# Fitting a helical minibinder to a T9SS C-terminal domain

The starting design is an 84-residue minibinder with four helices, set against a T9SS C-terminal target domain-containing protein from the Bacteroidota/Chlorobiota group. Nothing here is measured: all structures and binding effects are computational predictions.

The target: MDIVKPSAGDKPSDYSLNQNYPNPFNPTTTISYSIKSAGDVTLKVYDMLGTEVANLVNERQEAGNYSIEFNAAELPSGIYVYRLASGNFMETKKLVLLK

The starting binder: MELSEKLRKIYKKQYEKVFEKYGDKELLEKNLEFYEKQKDFSEEGLKELADINMEMFEDMYENGSKNVDLEKYFEKIKKVKEKV

Predicted starting complex, target first:
Amino acid sequence: MDIVKPSAGDKPSDYSLNQNYPNPFNPTTTISYSIKSAGDVTLKVYDMLGTEVANLVNERQEAGNYSIEFNAAELPSGIYVYRLASGNFMETKKLVLLK
Amino acid sequence: MELSEKLRKIYKKQYEKVFEKYGDKELLEKNLEFYEKQKDFSEEGLKELADINMEMFEDMYENGSKNVDLEKYFEKIKKVKEKV
């Protein structure tokens, strides 16, 4: 039932992880990404000690574009890293929480 | 725990280069507060931790987000934690 609004250059050609927006953020930001092939997907956030502080996605997903809200109200201000992983694809970016 | 004044000055110089590229000096102070709150680390351990974090940020910046071996940096951090 989903209606795709086509634009000839808009379909993802590969996996991708976008920079969160807004960034810096307080206390909520949106992380969007693309999945090229169906498989198990994880999206995790870590602090500067390497401790996992959030597990935002941990499920099988079909190919497509996704968006997830990250609410960091209970975390201290600072720099964090987030990583998308699916199959052999991995991408890591940093996000900035400024409360 | 508090960082020594000398160590804090060194960290400020390192992180200003990174944050100058992003234009947010207030974040620098918040990030220093993070390291100051890590009471399970010695001062030498905190220096190692910050050095590893800076290496990771430079790697992400120079080599792009898809080429960073995050596990390499987390393993180094784990070893610093285990020295205590």

Binder helices 2, 3 and 4 surround a target loop bearing Met48 and Leu49 and extend over the neighbouring strands. The binder loop after helix 3 runs alongside target Glu91 and Thr92. Each variant is compared with the parent sequence, the best design up to that point.

## Helix 2 and helix 4

If the binder takes Lys30 to Ala, Glu71 to Lys and Lys81 to Leu, is it predicted to lose grip? Yes, severely, and no reliable pose emerges. In the parent, Lys30 touches target Ser77 and Leu98, Glu71 forms a salt bridge with target Arg83, and Lys81 hydrogen-bonds to the backbone of target Leu49. Facing arginine with lysine could be repulsive, but the three mutations cannot be separated.

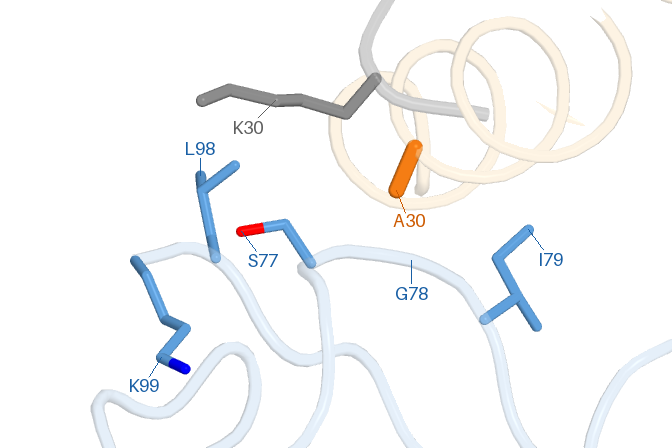
Lys30 to Ala overlaid on the parent pose, with the old side chain gray, the new one orange, and target residues including Ser77 and Leu98 blue. These views use one predicted model apiece and draw its polar contacts as dashes; a bond that most other predictions lack is treated as absent in the text.

Is Phe34 to Asp predicted to bind more strongly, more weakly or the same? Far more weakly, with no dependable placement. Phe34 rests on target Met48 and Leu49. Aspartate probably fails because it trades a broad nonpolar surface for a charge that is costly to bury.

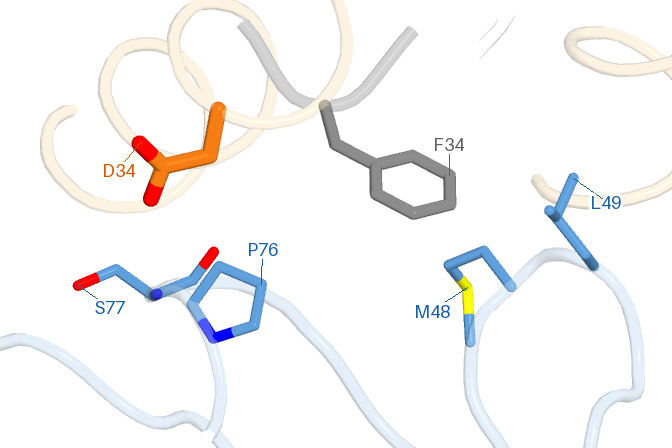
Phe34 to Asp overlaid on the parent pose, near target Met48 and Leu49.

After Lys30 to Phe, how does modelled binding compare with the parent? It is better, and the mutation is carried forward. Lysine touched target Ser77 and Leu98, while phenylalanine keeps Leu98 and reaches Ile79. An uncharged ring plausibly suits those two hydrophobic side chains better.

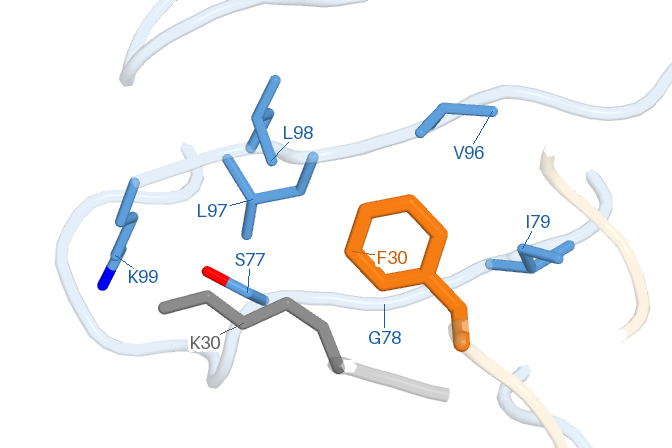
Lys30 to Phe beside target Ser77, Ile79 and Leu98.

Do Phe30 to Tyr, Gln38 to Glu, Tyr61 to Trp and Glu71 to Ala help or harm predicted binding? They harm it greatly, leaving the pose uncertain. Gln38 and Tyr61 only grazed the target. Likelier causes are the hydroxyl added near target Ile79 and Leu98, or the removal of the acid paired with target Arg83.

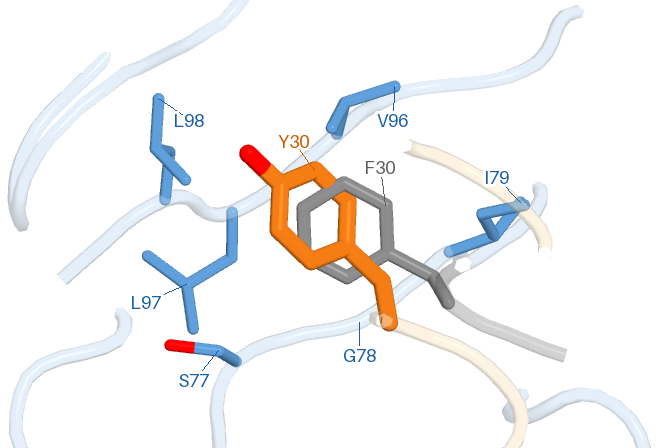
Phe30 to Tyr near target Ile79 and Leu98.

## The binder's loops and the target's strands

Would Asp24 to Gln, Ser65 to His, Lys66 to Val and Lys81 to Met loosen the computed grip? Yes, sharply, and the binder finds no clear position. Ser65 hydrogen-bonded to target Glu91 and paired backbones with Thr92, while Lys66 lay against target Phe89 and Glu91. A bulky histidine and a branched valine may disturb this close fit, though the other mutations could contribute.

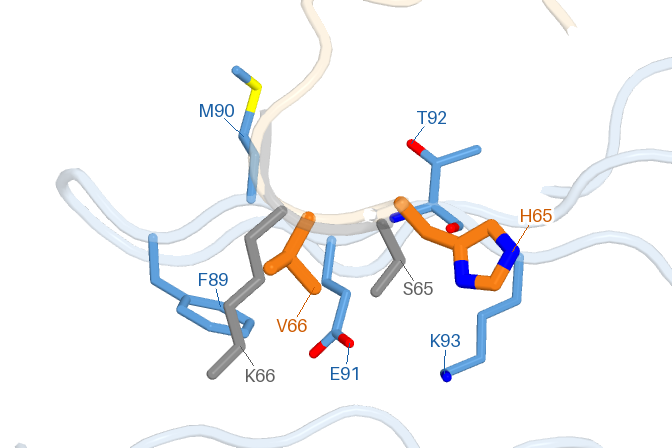
Ser65 to His and Lys66 to Val overlaid on the parent pose, beside target Phe89, Glu91 and Thr92.

Where do Glu26 to Lys, Phe34 to Asp, Leu70 to Arg and Phe74 to Tyr leave predicted binding: stronger, weaker or unchanged? Much weaker, without a trustworthy pose. Asp34 was already damaging alone, so little can be said about the rest. Arg70 does put a positive charge where leucine touched target Tyr46, Arg83 and Thr92.

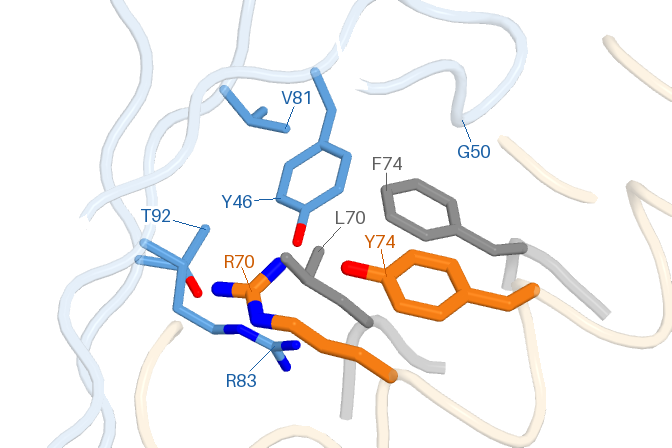
Leu70 to Arg and Phe74 to Tyr overlaid on the parent pose, near target Tyr46, Gly50 and Arg83.

How does a variant with Glu5 to Lys, Phe19 to Ala, Lys39 to Pro and Glu71 to Asp compare? It is predicted to bind better, and becomes the parent sequence. The first three positions have no lasting target contact before or after, and the shorter Asp71 retains the salt bridge to target Arg83. Elsewhere, binder Tyr15 now meets target Ile79, and binder Glu29 meets target Val96 and Leu98. The benefit may be indirect, and no single mutation can claim it.

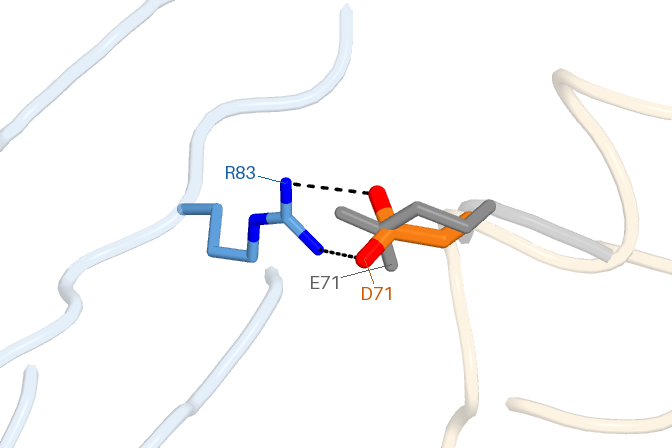
Glu71 to Asp opposite target Arg83.

## Around target Met48, Ile79 and Lys94

Does Phe30 to Thr help or harm? It harms predicted binding. In this parent Phe30 only brushes target Ile79, whereas threonine touches Gly78, Ile79 and Leu98. However, binder Tyr15 and Glu29 lose contacts, and the salt bridge from binder Glu26 to target Lys94 disappears. The ring may have been supporting its neighbours.

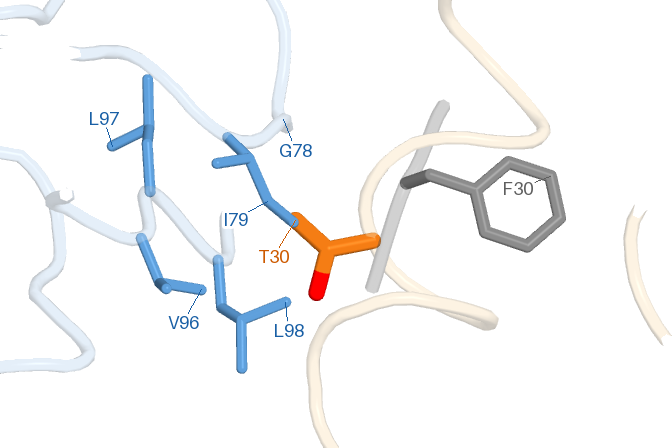
Phe30 to Thr near target Gly78, Ile79 and Leu98.

With Tyr15 to Ile, Asn31 to Gln and Asn53 to Tyr, is the binder expected to lose grip? Yes, by a wide margin. Ile15 no longer reaches target Ile79. Gln31 gives up asparagine's hydrogen bond to the target Ser77 backbone and only skims Met48 and Ile79. Tyr53 preserves the hydrogen bond to the target Met48 backbone. Extra packing by Phe30 evidently does not compensate.

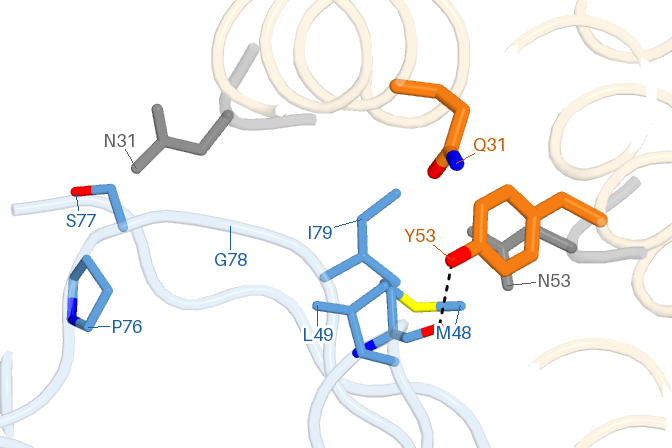
Asn53 to Tyr and Asn31 to Gln around target Met48, Ser77 and Ile79.

Is Glu26 to Asp a stronger, weaker or equal binder in the prediction? A much weaker one. Glu26 hydrogen-bonded to target Asn23, touched Pro24 and Val96, and formed a salt bridge with Lys94. Aspartate keeps only Val96, and binder Tyr15, Asn31 and Gln38 also lose contacts. The charge is unchanged, so being one carbon shorter seems to be the problem.

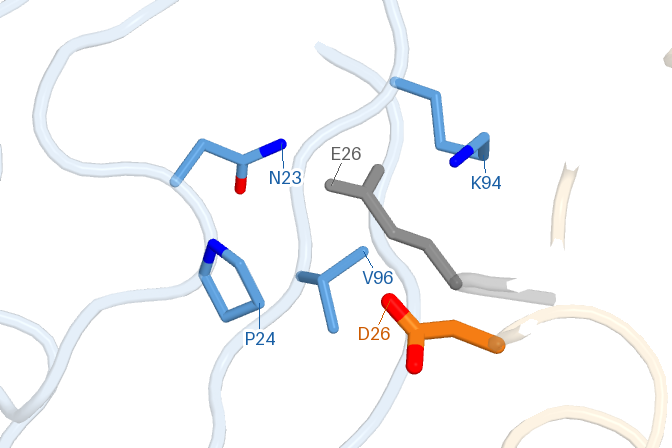
Glu26 to Asp near target Asn23, Pro24, Lys94 and Val96.

Following Leu7 to Arg, Tyr15 to Gly, Asn53 to His and Met60 to Phe, how does modelled binding compare? It is far worse. Position 7 stays off the interface, and His53 keeps asparagine's hold on target Met48. Gly15 loses target Ile79 and may destabilize helix 1. Phe60 touches target Thr92 but not Lys93, where the more flexible methionine reached both.

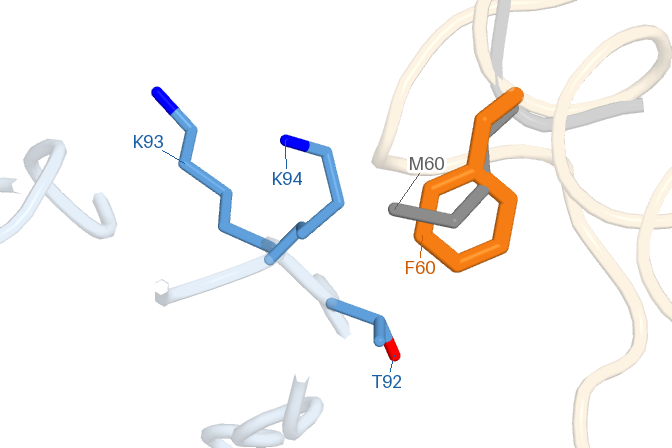
Met60 to Phe beside target Thr92 and Lys93.

Do Glu26 to Lys, Asn53 to Tyr and Met60 to Lys help or harm? Predicted binding suffers badly, and no convincing pose remains. Lys26 reverses the charge that paired with target Lys94, and Lys60 adds another positive charge beside target Lys93. Repulsion is a reasonable guess, though Tyr53 may play a part.

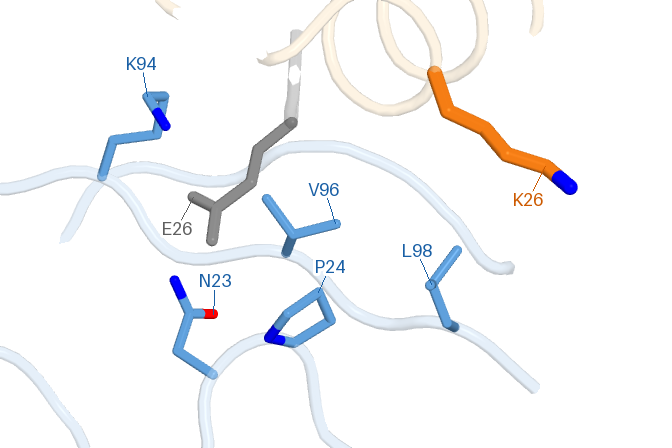
Glu26 to Lys overlaid on the parent pose, near target Asn23 and Lys94.

Would Asn31 to Leu, Gly45 to Leu and Asn53 to His cost the binder its grip? No, the predicted grip tightens, and this becomes the parent sequence. Leu31 exchanges the hydrogen bond to target Ser77 for nonpolar contact with Met48 and Ile79. His53 keeps the bond to the target Met48 backbone, and Leu45, away from the target, may steady helix 3. Phe30 now covers target Ile79, Val96 and Leu98, although binder Tyr15 loses Ile79 and Glu26 loses its salt bridge. Better hydrophobic coverage may explain the gain, but the credit belongs to the set.

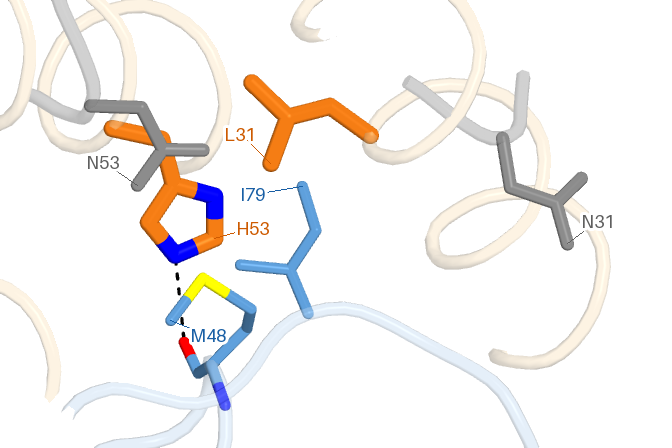
Asn31 to Leu and Asn53 to His at target Met48 and Ile79, with the old binder overlaid on the new pose.

## Helices 3 and 4 and the interface rim

Do Phe57 to Trp, Ser65 to Ala, Phe74 to Ile and Ile77 to Ala make predicted binding stronger, weaker or no different? Far weaker, with the placement unresolved. Tryptophan may crowd the space Phe57 filled among target Met48, Val81 and Lys94. Ala65 lacks the hydroxyl to bond with target Glu91, and the smaller residues at 74 and 77 offer less surface to target Tyr46 and Leu49.

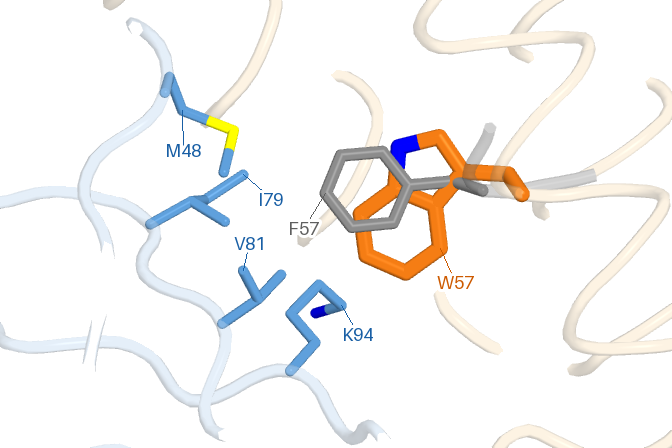
Phe57 to Trp overlaid on the parent pose, among target Met48, Val81 and Lys94.

How does the binder compare after Asp24 to Glu, Phe41 to Val and Lys66 to Arg? It is predicted to bind worse. Glu24 keeps aspartate's salt bridge to target Lys94, and Arg66 adds salt bridges to target Asp14 and Glu91 and a hydrogen bond to the target Tyr15 backbone. But Val41 loses phenylalanine's contact with target Leu49, and the binder's own Leu49 lets go of it too. Lost hydrophobic packing may outweigh the new polar bonds.

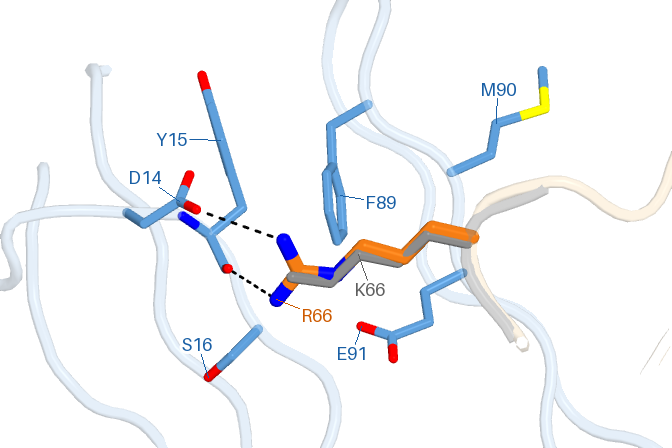
Lys66 to Arg near target Asp14, Tyr15 and Glu91.

Do Leu27 to Asn, Lys66 to Tyr and Ile77 to Leu help or harm the computed binding? They harm it considerably. Position 27 moves from target Lys94 to Ile79, while Leu77 still touches target Leu49. Tyr66 loses target Phe89, barely reaches Met90 and Glu91, and has no charge to complement the latter. Binder Tyr61 gains a hydrogen bond to target Lys94, but Phe57 and Leu70 both leave target Val81, suggesting a looser centre.

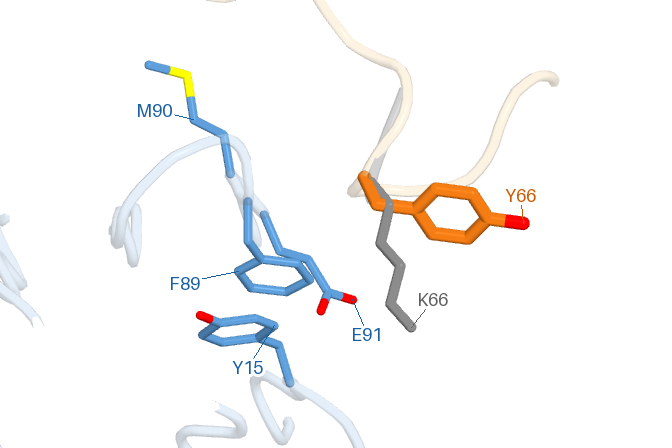
Lys66 to Tyr beside target Phe89, Met90 and Glu91.

With Phe34 to Val, Phe57 to His, Leu70 to Ala and Phe74 to Ile, should the modelled grip loosen? Yes, drastically, and no credible pose is found. These residues covered target Tyr46, Met48, Leu49 and Val81. Every replacement is smaller or more polar, which probably hollows out the interface.

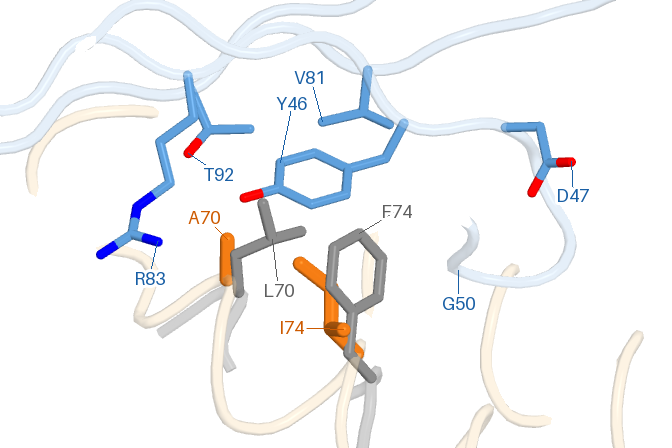
Leu70 to Ala and Phe74 to Ile near target Tyr46, Val81 and Arg83.

Are Leu27 to Met, His53 to Trp and Phe74 to Thr predicted to strengthen binding, weaken it or leave it alone? They weaken it greatly, and the binder shifts. Met27 leaves target Lys94 and just grazes Ile79. Trp53 keeps the bond to target Met48 and adds Val81, but Thr74 loses target Tyr46 and Gly50. Binder Leu31, Leu49 and Met60 also lose contacts. Added bulk at 53 and lost bulk at 74 may together tilt the binder.

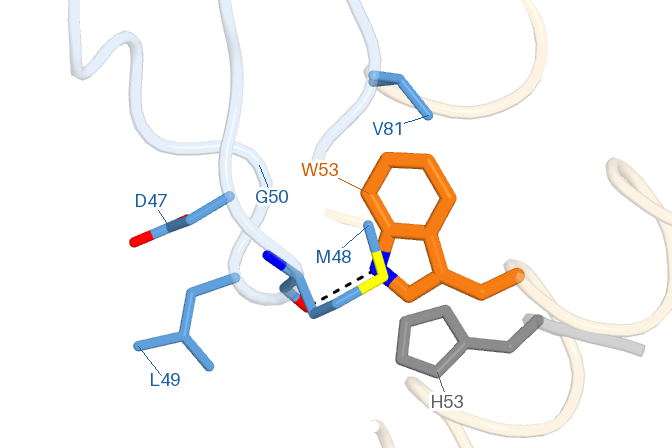
His53 to Trp near target Met48 and Val81.

## What the target wants

The best design is predicted to bind far better than the start, with a confidently modelled interface. It carries Glu5 to Lys, Phe19 to Ala, Lys30 to Phe, Asn31 to Leu, Lys39 to Pro, Gly45 to Leu, Asn53 to His and Glu71 to Asp.

Its sequence: MELSKKLRKIYKKQYEKVAEKYGDKELLEFLLEFYEKQPDFSEELLKELADIHMEMFEDMYENGSKNVDLDKYFEKIKKVKEKV

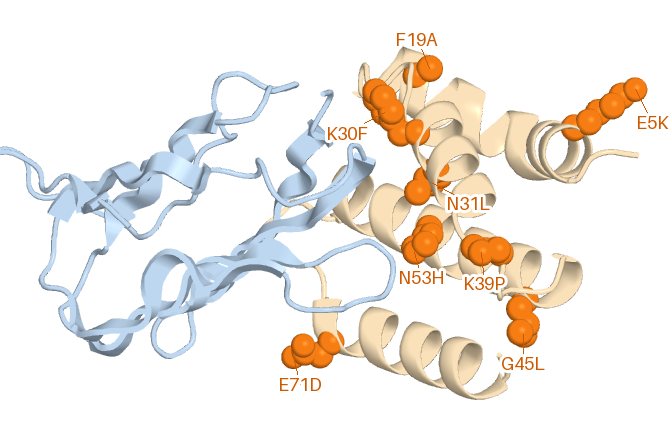
The final complex, with the target pale blue, the binder pale orange and side chains that differ from the start as orange spheres.

The predictions favor a hydrophobic collar around target Met48 and Leu49, supplied by binder Leu31, Phe34, Phe41, Leu49, Phe57 and Ile77. Binder Phe30 covers target Ile79, Val96 and Leu98, while Leu70 and Phe74 sit against target Tyr46. Single mutations support the phenylalanines at 30 and 34. Evidence for the others comes from combinations or contacts alone.

Around that core, the favored designs keep a hydrogen-bond donor at binder position 53 for the target Met48 backbone, a small hydroxyl-bearing Ser65 beside target Glu91, an acid at 71 for target Arg83, and an acid in the loop at 24 or 26 for target Lys94.

The predictions argue against burying charge at 34, shrinking the core's aromatic residues, shortening Glu26 where it bridges to Lys94, and placing lysines opposite the target's basic residues. Extra polar bonds at the rim appear to be a poor trade for packing around target Leu49.